# Designing an antibody Fv against a Brevundimonas nucleotidyl transferase domain protein

The target is a polymerase nucleotidyl transferase domain-containing protein from Brevundimonas, and the sequence used may be just one domain of it.

Target sequence: MDRPQTLLDQALAAVREERPTARALGVELIGIVGSVARGEARADSDVDIVYDVVGRPTLFDLGAIVVELEDRLGRPVDLIGREAMKPDRWAYMGRDLVVA

Starting Fv: VH: DVQLQESGPSLVKPSQTLSLTCSVTGDSITSIAWSWIRKFPGNRLEYMGYVDPSGYTDYNPSLKSRISITRDTSKNQYYLDLNSVTTEDTATYYCANDNGDYWGQGTLVTVSA VL: DIVLTQSPATLSVTPGNSVSLSCRASQSVSNLLHWYQQKSHESPRLLIKYATQSMSGIPSRFSGSGSGTDFTLSINSVETEDFGMYFCQQFYNFPSTFGGGTKLEIK

Predicted structure:
Amino acid sequence: MDRPQTLLDQALAAVREERPTARALGVELIGIVGSVARGEARADSDVDIVYDVVGRPTLFDLGAIVVELEDRLGRPVDLIGREAMKPDRWAYMGRDLVVA
Amino acid sequence: DVQLQESGPSLVKPSQTLSLTCSVTGDSITSIAWSWIRKFPGNRLEYMGYVDPSGYTDYNPSLKSRISITRDTSKNQYYLDLNSVTTEDTATYYCANDNGDYWGQGTLVTVSA
Amino acid sequence: DIVLTQSPATLSVTPGNSVSLSCRASQSVSNLLHWYQQKSHESPRLLIKYATQSMSGIPSRFSGSGSGTDFTLSINSVETEDFGMYFCQQFYNFPSTFGGGTKLEIK
């Protein structure tokens, strides 16, 4: 409560708050990657949020999750599917992962 | 290997129902959502609707109550019915999986008197 | 419905040159945008998923960029096999919508 909330703190909180709804749609929200995770976010930076598929979500279920996360954060959100990513790309991107 | 193939009539008269079948091999139609998409003369694509793994459907409002998508999981097929067609419904009809990485060959349906 | 505006409508290019195809959305679609190639008498072929992720088997000369409202498909050193139509598709909001396409043709 005494420290200013960082964008990373806000993103982690948004992920945690959205996690039950996403899980009901078959999506497990994992954490934050990219510039926000590295503490390098600019005013115009998107928030990159990693997810796994744990059920059978449609593409429109993913859209609904993005809309809700953007509403919570007041800025653009990109959903990054861990399991759909090529292994070498994930090996690179996953180095920044901050688990929510 | 996933394959989709559309089948049905190539010519339908105005006011009739256009009925198409998509046969899926290499994957179960209950594993993901499956879509119908059509391409009009002039290269305009229209997303028509989908059926999800639970059997839930949603349809483009532009088609209102004219469209129905159903499935038969025992045959691994899903279907398009489009009621009350007009010449404006002449198009190439595609079935595709939700991700868009597998499409059928497409079937041209002409609506003509 | 979210409108996707592709430009230019037609792009004439000499093989070997590089090009960029634009897709602009009427509102943010996040990274929920796909790029397709469609050659004459063929089904659409998914090239790029989620704005930037190349599909397996797609030549490395194809790449996607952008998020939100402005998206680009880049083709480095166009080959004769690349000529055809290119479409973007959003799936942020139902119904999904497609752009009007860009025709890539030989100059």
């Amino acid at each position: 409560m005494d420290r200013p909330q960082t964008l990373l703190d806000q993103a982690l909180a948004a992920v945690r708050e959205e996690r039950p709804t996403a899980r009901a749609l078959g999506v497990e929200l994992i954490g934050i990657v990219g510039s926000v995770a590295r503490g390098e976010a600019r005013a115009d930076s998107d928030v990159d949020i990693v997810y796994d598929v744990v059920g059978r979500p449609t593409l429109f279920d993913l859209g609904a999750i993005v809309v809700e996360l953007e509403d919570r954060l007041g800025r653009p959100v990109d959903l990054i599917g861990r399991e759909a990513m090529k292994p070498d790309r994930w090996a690179y991107m996953g180095r920044d992962l901050v688990v929510a | 290997d996933v394959q989709l193939q559309e089948s049905g009539p190539s010519l339908v008269k105005p006011s009739q129902t256009l009925s198409l079948t998509c046969s899926v091999t290499g994957d179960s139609i209950t594993s993901i959502a499956w879509s119908w998409i059509r391409k009009f003369p002039g290269n305009r694509l229209e997303y028509m609707g989908y059926v999800d793994p639970s059997g839930y459907t949603d349809y483009n409002p532009s088609l209102k109550s004219r469209i129905s998508i159903t499935r038969d999981t025992s045959k691994n097929q899903y279907y398009l019915d489009l009621n009350s067609v007009t010449t404006e419904d002449t198009a190439t009809y595609y079935c595709a999986n939700d991700n868009g990485d597998y499409w059928g060959q497409g079937t041209l349906v002409t609506v003509s008197a | 419905d979210i409108v996707l505006t592709q430009s230019p409508a037609t792009l004439s290019v000499t093989p070997g040159n590089s090009v960029s195809l634009s897709c602009r959305a009427s509102q943010s679609v996040s990274n929920l945008l796909h790029w397709y190639q469609q050659k004459s008498h063929e089904s659409p072929r998914l090239l790029i998923k989620y704005a930037t992720q190349s599909m397996s088997g797609i030549p490395s000369r194809f790449s996607g960029s952008g998020s939100g409202t402005d998206f680009t498909l880049s083709i480095n050193s166009v080959e004769t096999e690349d000529f055809g139509m290119y479409f973007c598709q959003q799936f942020y909001n139902f119904p999904s919508t497609f752009g009007g396409g860009t025709k890539l043709e030989i100059k």

The site centres on a largely hydrophobic helix bearing target Leu59, Phe60, Leu62, Val66, Val67 and Glu70. It extends to the preceding loop (Arg56, Pro57, Thr58), a strand (Val77 to Ile80) and Asp46 in another loop.

Binder residues are marked VH or VL and numbered sequentially along each chain; unmarked residues are the target's. All structures and binding effects here are computed, not measured. Each variant is built on the running best, initially the starting Fv, and compared with it.

## 1. VL p.Ser30Asp

VL Ser30, in CDR-L1, hydrogen-bonds to Asp78 and the backbone of Val77. Is aspartate here predicted to be a favourable change?

Result: No, unfavourable. Aspartate rests against Val77 without serine's hydrogen bonds, and VL Asn31 loses its backbone bond to Asp78. Losing the hydroxyl's fit probably matters, and the negative charge near Glu70 and Asp78 may add to the cost.

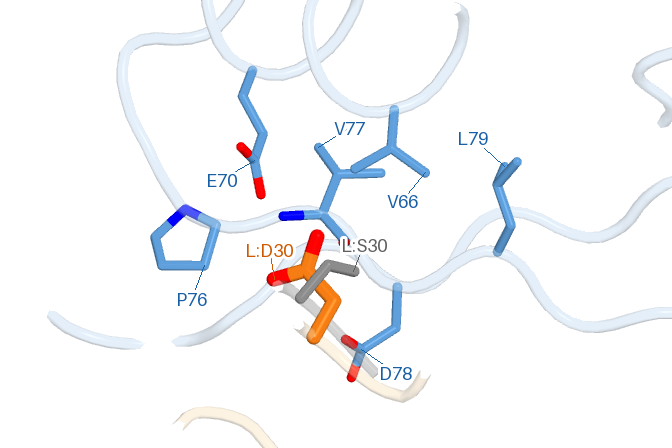
VL p.Ser30Asp near Glu70, Val77 and Asp78, with the old side chain gray, the new one orange and target residues blue. The close-ups each come from a single predicted structure, whose polar contacts are dashed; the description keeps to bonds found in a majority of the models.

## 2. VL p.Phe91Glu

VL Phe91, in CDR-L3, lies against Leu59. Does glutamate raise, lower or preserve predicted binding?

Result: It lowers it sharply. The variant cannot be placed reliably on the target. Trading an aromatic ring for a charge probably suits this hydrophobic spot poorly.

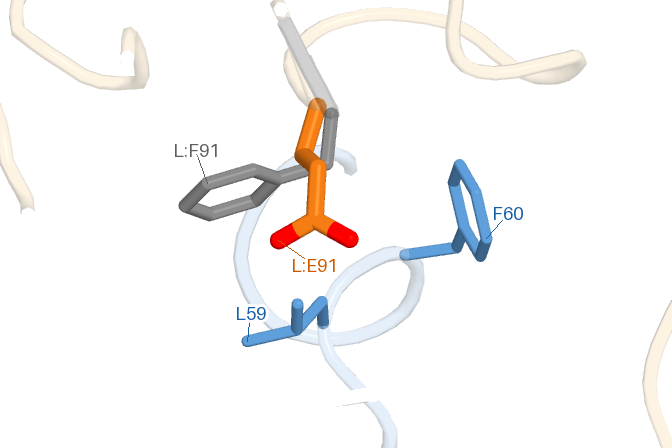
VL p.Phe91Glu laid onto the earlier design's pose, with Leu59 and Phe60.

## 3. VH p.Ala33Val

VH Ala33, in CDR-H1, only grazes Thr58. Claim: the valine variant is a better binder than the running best. Agree or disagree?

Result: Disagree; it is predicted to bind worse. Valine presses against Thr58, and the VH Ser31 backbone gains a hydrogen bond to Arg56. However, VH Tyr47 leaves Phe60, VL Leu32 leaves Val66, and VL Asn31 loses its backbone bond to Asp78. The added bulk may shift the whole Fv.

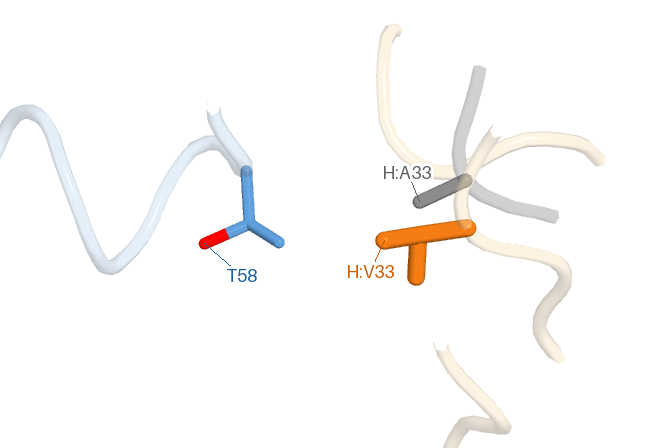
VH p.Ala33Val beside Thr58.

## 4. VL p.Ser96Phe

VL Ser96, in CDR-L3, sits against Phe60. Would you expect phenylalanine to be favourable for binding?

Result: No, it is predicted to be strongly unfavourable, and no dependable binding arrangement emerges. VH Tyr47, VH Tyr50 and VL Phe94 already surround Phe60, so there is probably little room for a large side chain.

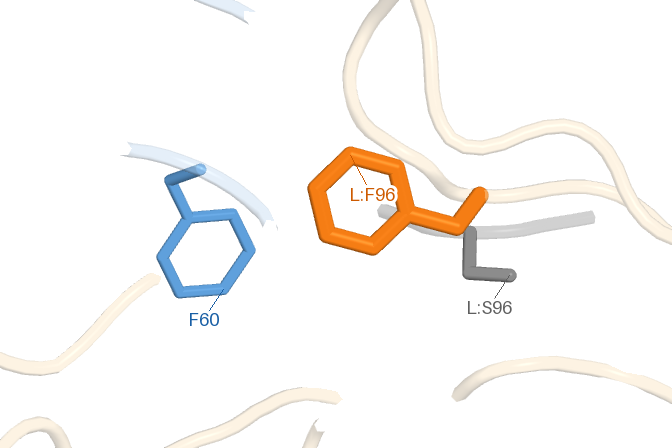
VL p.Ser96Phe beside Phe60.

## 5. VL p.Ser30Arg

This substitution replaces the hydroxyl that bonds to Val77 and Asp78 with a long, positive side chain. Does it raise, lower or preserve predicted binding?

Result: It lowers it greatly, leaving the placement of the Fv uncertain. Although arginine complements the nearby acids in charge, it probably cannot reproduce serine's close fit to the strand.

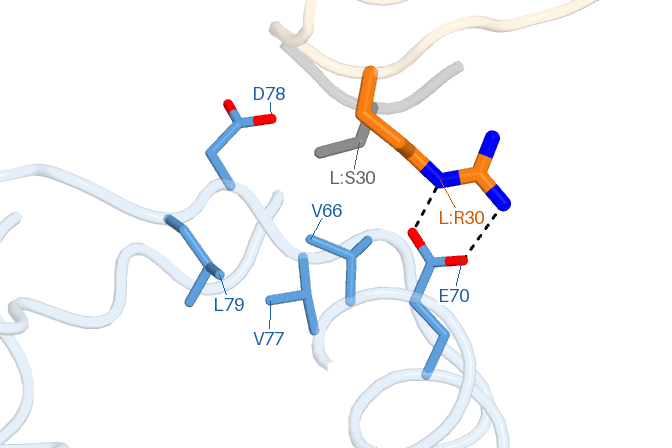
VL p.Ser30Arg with Glu70, Val77 and Asp78.

## 6. VL p.Tyr92Trp

VL Tyr92, in CDR-L3, covers Val66 and Val67 and hydrogen-bonds to Glu70. Claim: tryptophan improves on the running best. Agree or disagree?

Result: Disagree; modelled binding is weaker. Tryptophan still covers the valines but makes no bond to Glu70, suggesting that hydrophobic contact is only part of this position's job.

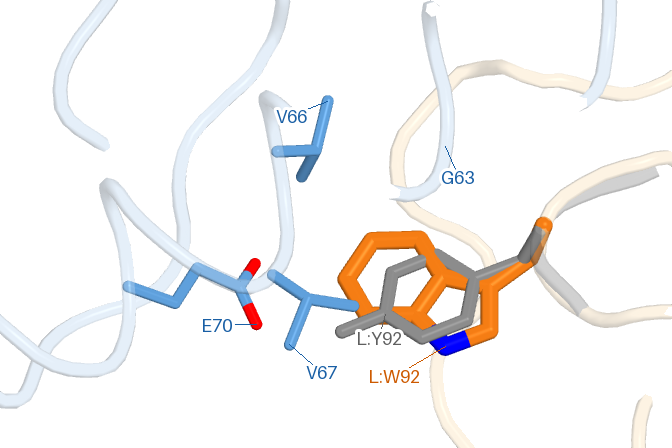
VL p.Tyr92Trp with Val66, Val67 and Glu70.

## 7. VH p.Asp52His

VH Asp52, in CDR-H2, makes only glancing contact with Thr58. Could you say whether histidine is a favourable change?

Result: It is predicted to be neutral, neither favourable nor harmful. Histidine also just brushes Thr58, while VL Ser67 loses its hydrogen bond to Asp46. Neither side chain seems to contribute much, and the running best keeps aspartate.

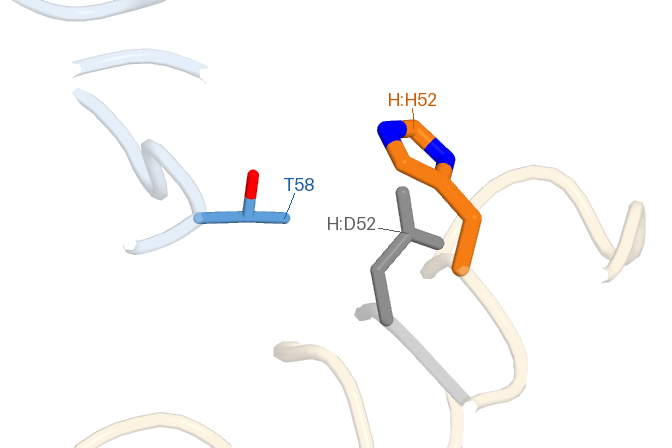
VH p.Asp52His beside Thr58.

## 8. VL p.Phe91Met

Here the ring against Leu59 becomes a flexible, nonpolar chain. Does this raise, lower or preserve predicted binding?

Result: It lowers it. Methionine touches Leu59 and Phe60, VL Leu32 reaches Leu62, and Arg56 gains a salt bridge with VH Asp27 and a hydrogen bond with VH Ser31. In exchange, Arg56 loses VH Thr30 and VH Pro53, and VH Asp98 no longer nestles against Leu59. The rigid ring may hold the interface in a better arrangement.

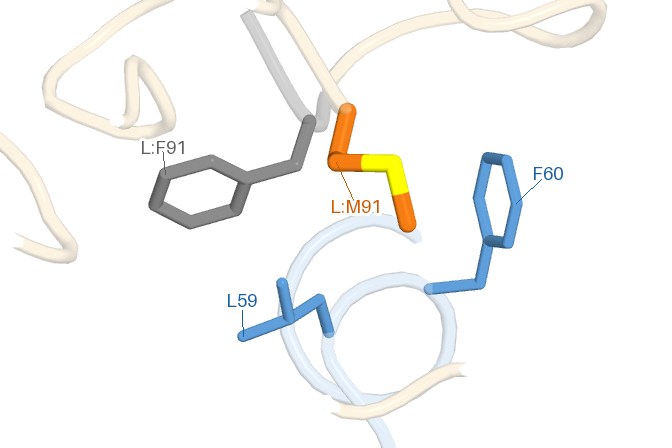
VL p.Phe91Met with Leu59 and Phe60.

## 9. VL p.Ser30Asn

Asparagine is an uncharged, polar replacement for the serine that bonds to Val77 and Asp78. Claim: this variant binds better than the running best. Agree or disagree?

Result: Disagree; predicted binding is far worse, with no trustworthy model of the complex. Since a neutral amide also fares badly, serine's size and hydrogen-bond geometry probably matter more than charge.

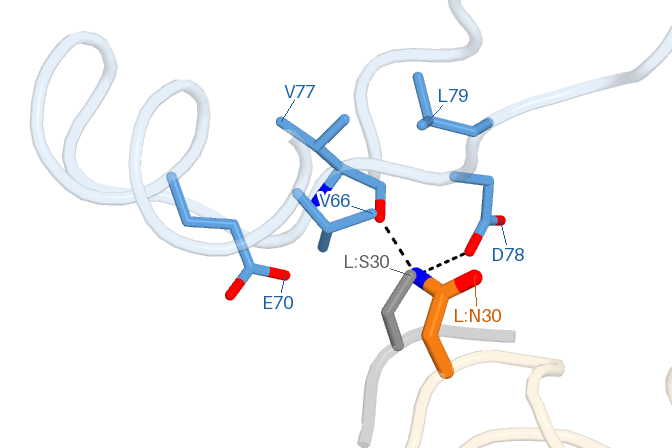
VL p.Ser30Asn with Glu70, Val77 and Asp78.

## 10. VH p.Ile32Glu

VH Ile32, in CDR-H1, has no consistent contact with the target. Is glutamate predicted to be a favourable change?

Result: Yes, favourable, and the variant becomes the running best. Glutamate only skims Arg56; elsewhere, VL Tyr50 gains contact with Leu59 and VL Ser67 loses its bond to Asp46. Attraction to the positive Arg56 is plausible, but no salt bridge appears and the contacts do not clearly explain the gain.

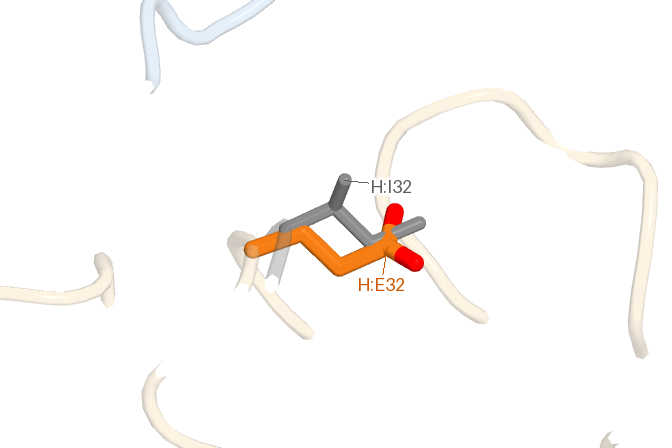
VH p.Ile32Glu, with no target residue close enough to be drawn.

## 11. VH p.Asn99Tyr

VH Asn99, in CDR-H3, lightly brushes Leu59. With VH Glu32 now in place, does tyrosine raise, lower or preserve predicted binding?

Result: It raises it, and this variant is the new running best. Tyrosine lies against Leu59 and hydrogen-bonds to the Pro57 backbone. A ring tipped with a hydroxyl probably suits this junction of hydrophobic helix and accessible loop backbone.

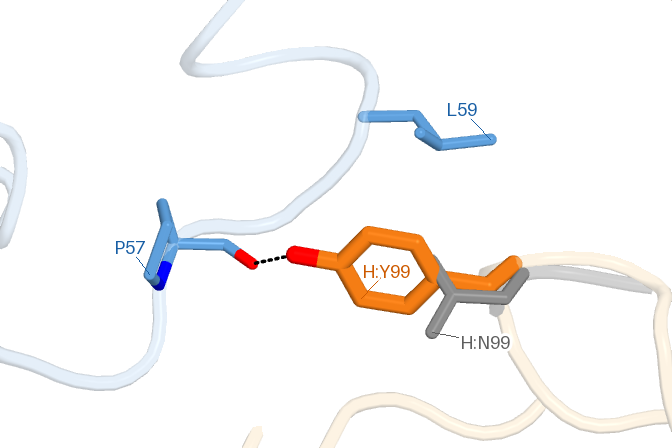
VH p.Asn99Tyr with Pro57 and Leu59.

## 12. VL p.Ser96Met

The running best now carries VH Glu32 and VH Tyr99, and VL Ser96 still touches Phe60. Claim: methionine at VL 96 makes a better binder. Agree or disagree?

Result: Disagree; it is predicted to bind much worse. Methionine reaches Leu59 and Phe60, but VH Tyr47 loses Phe60 and VL Tyr50 loses Leu59. As with phenylalanine, crowding is the likely cause.

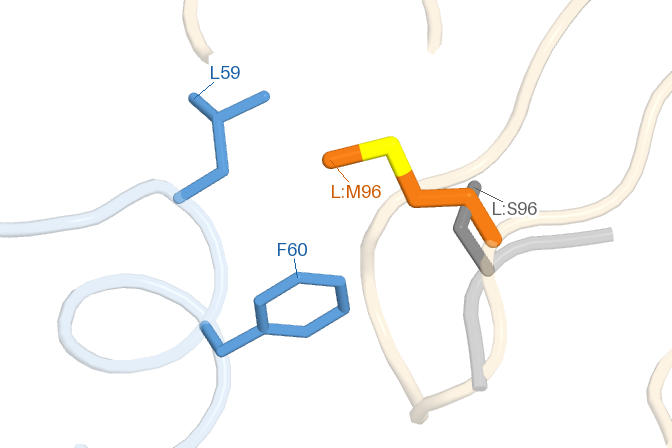
VL p.Ser96Met with Leu59 and Phe60.

## 13. VH p.Asp98Pro

VH Asp98, in CDR-H3, rests against Thr58 and Leu59 and hydrogen-bonds to the Leu59 backbone. Would you expect proline to be favourable for binding?

Result: No, the prediction is strongly unfavourable, and the Fv finds no convincing position. Proline lacks the carboxylate that can accept a backbone hydrogen bond, and it may also distort this short CDR.

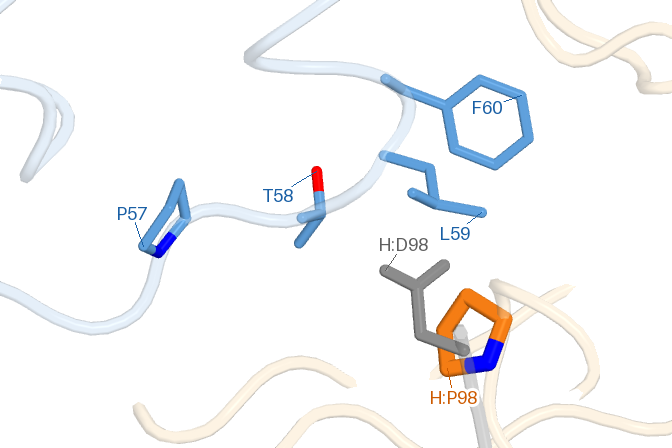
VH p.Asp98Pro laid onto the earlier design's pose, with Pro57, Thr58, Leu59 and Phe60.

## 14. VL p.Tyr92His

Histidine offers a smaller, more polar ring than the tyrosine that spans Val66, Val67 and Glu70. Does it raise, lower or preserve predicted binding?

Result: It lowers it. Histidine keeps a hydrogen bond to Glu70 but loses the valines, the reverse of tryptophan. Together these variants suggest that tyrosine is preferred because it does both jobs.

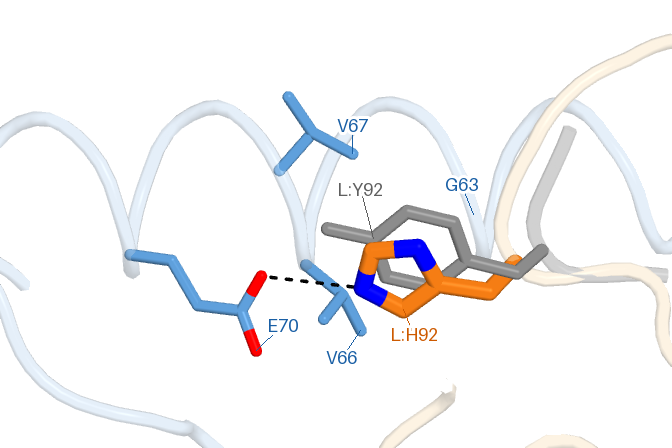
VL p.Tyr92His with Val66, Val67 and Glu70.

## 15. VL p.Phe91Leu

In the running best, VL Phe91 contacts Phe60 as well as Leu59. Claim: leucine here gives a better binder. Agree or disagree?

Result: Disagree; modelled binding is far worse, and the complex is poorly defined. With methionine also falling short, hydrophobicity alone seems insufficient, and the ring's broad, flat shape probably counts.

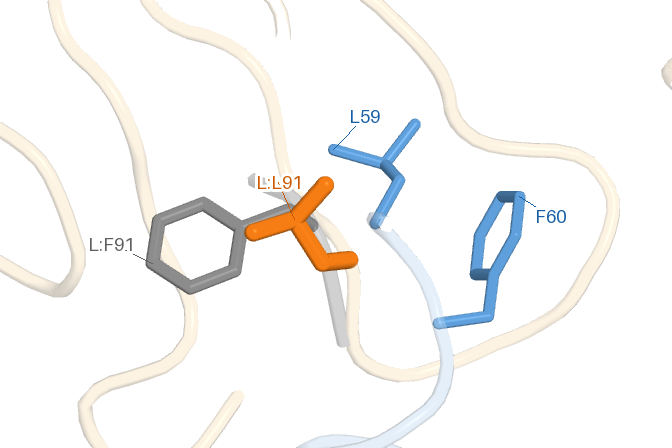
VL p.Phe91Leu with Leu59 and Phe60.

## 16. VL p.Asn31Asp

VL Asn31, in CDR-L1, lies against Asp78, bonds to it through its own backbone, and hydrogen-bonds to the Leu79 backbone. Is aspartate predicted to be a favourable change?

Result: No, highly unfavourable, with no reliable placement on the target. Aspartate keeps the shape but swaps the amide's hydrogen-bond donor for a negative charge, which Asp78 probably repels.

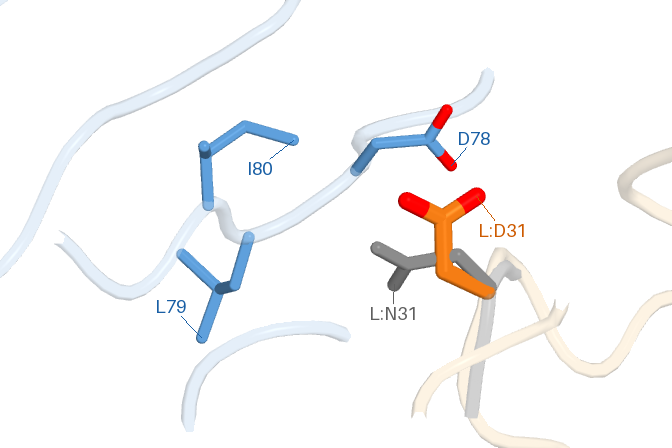
VL p.Asn31Asp laid onto the earlier design's pose, with Asp78, Leu79 and Ile80.

## 17. VL p.Ser30Phe

VL Ser30 still bonds to Asp78 and the Val77 backbone. Does phenylalanine raise, lower or preserve predicted binding?

Result: It lowers it substantially. The ring meets Val67 and Glu70 instead of the strand. VL Asn31 loses its packing and backbone bond with Asp78, and VL Tyr50 leaves Leu59. Again, a larger side chain seems unable to replace the small hydroxyl.

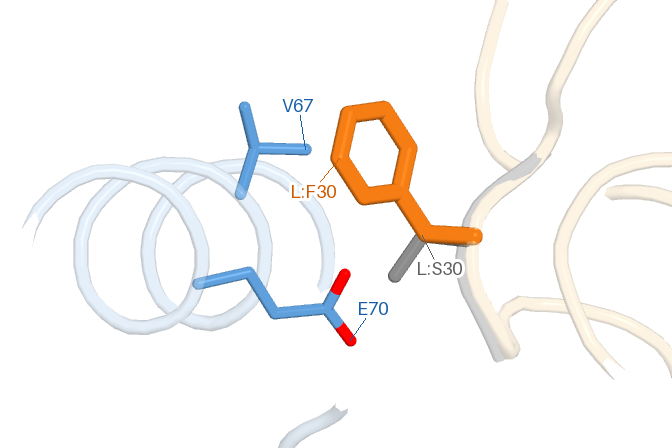
VL p.Ser30Phe near Val67 and Glu70, with the old binder laid onto the new pose.

## The final design

The best design overall is variant 11, which carries VH p.Ile32Glu and VH p.Asn99Tyr and leaves VL unchanged. It is predicted to bind far better than the starting Fv, with moderate confidence in the modelled interface.

Final sequence: VH: DVQLQESGPSLVKPSQTLSLTCSVTGDSITSEAWSWIRKFPGNRLEYMGYVDPSGYTDYNPSLKSRISITRDTSKNQYYLDLNSVTTEDTATYYCANDYGDYWGQGTLVTVSA VL: DIVLTQSPATLSVTPGNSVSLSCRASQSVSNLLHWYQQKSHESPRLLIKYATQSMSGIPSRFSGSGSGTDFTLSINSVETEDFGMYFCQQFYNFPSTFGGGTKLEIK

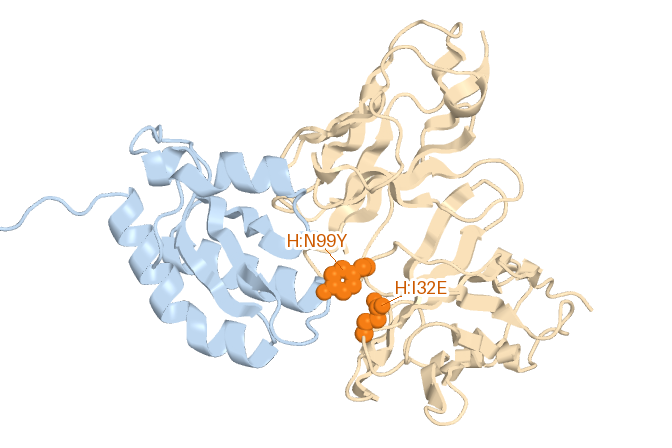
The whole final complex, with the target pale blue, the binder pale orange and side chains that differ from the start as orange spheres.

## What this target wants from a binder

Around Leu59 and Phe60, the predictions favor aromatic rings: phenylalanine at VL 91 and tyrosine at VH 99, which also bonds to the Pro57 backbone. VH Tyr47, VH Tyr50, VL Tyr50 and VL Phe94 complete this cluster, though none is varied here. VL 96 does best with its small serine, and VH 98 with the aspartate that bonds to the Leu59 backbone.

Further along the helix, they favor tyrosine at VL 92, covering Val66 and Val67 while bonding to Glu70. At the strand they favor compact, neutral hydrogen bonders, serine at VL 30 and asparagine at VL 31. Glutamate is preferred to isoleucine at VH 32, near Arg56, for uncertain reasons, while VH 52 tolerates histidine.

The predictions argue against negative charge beside Asp78, extra bulk at VL 30, VL 96 or VH 33, proline at VH 98, and giving up the ring at VL 91. A new contact often comes at the cost of existing ones, so judge each substitution by the whole interface.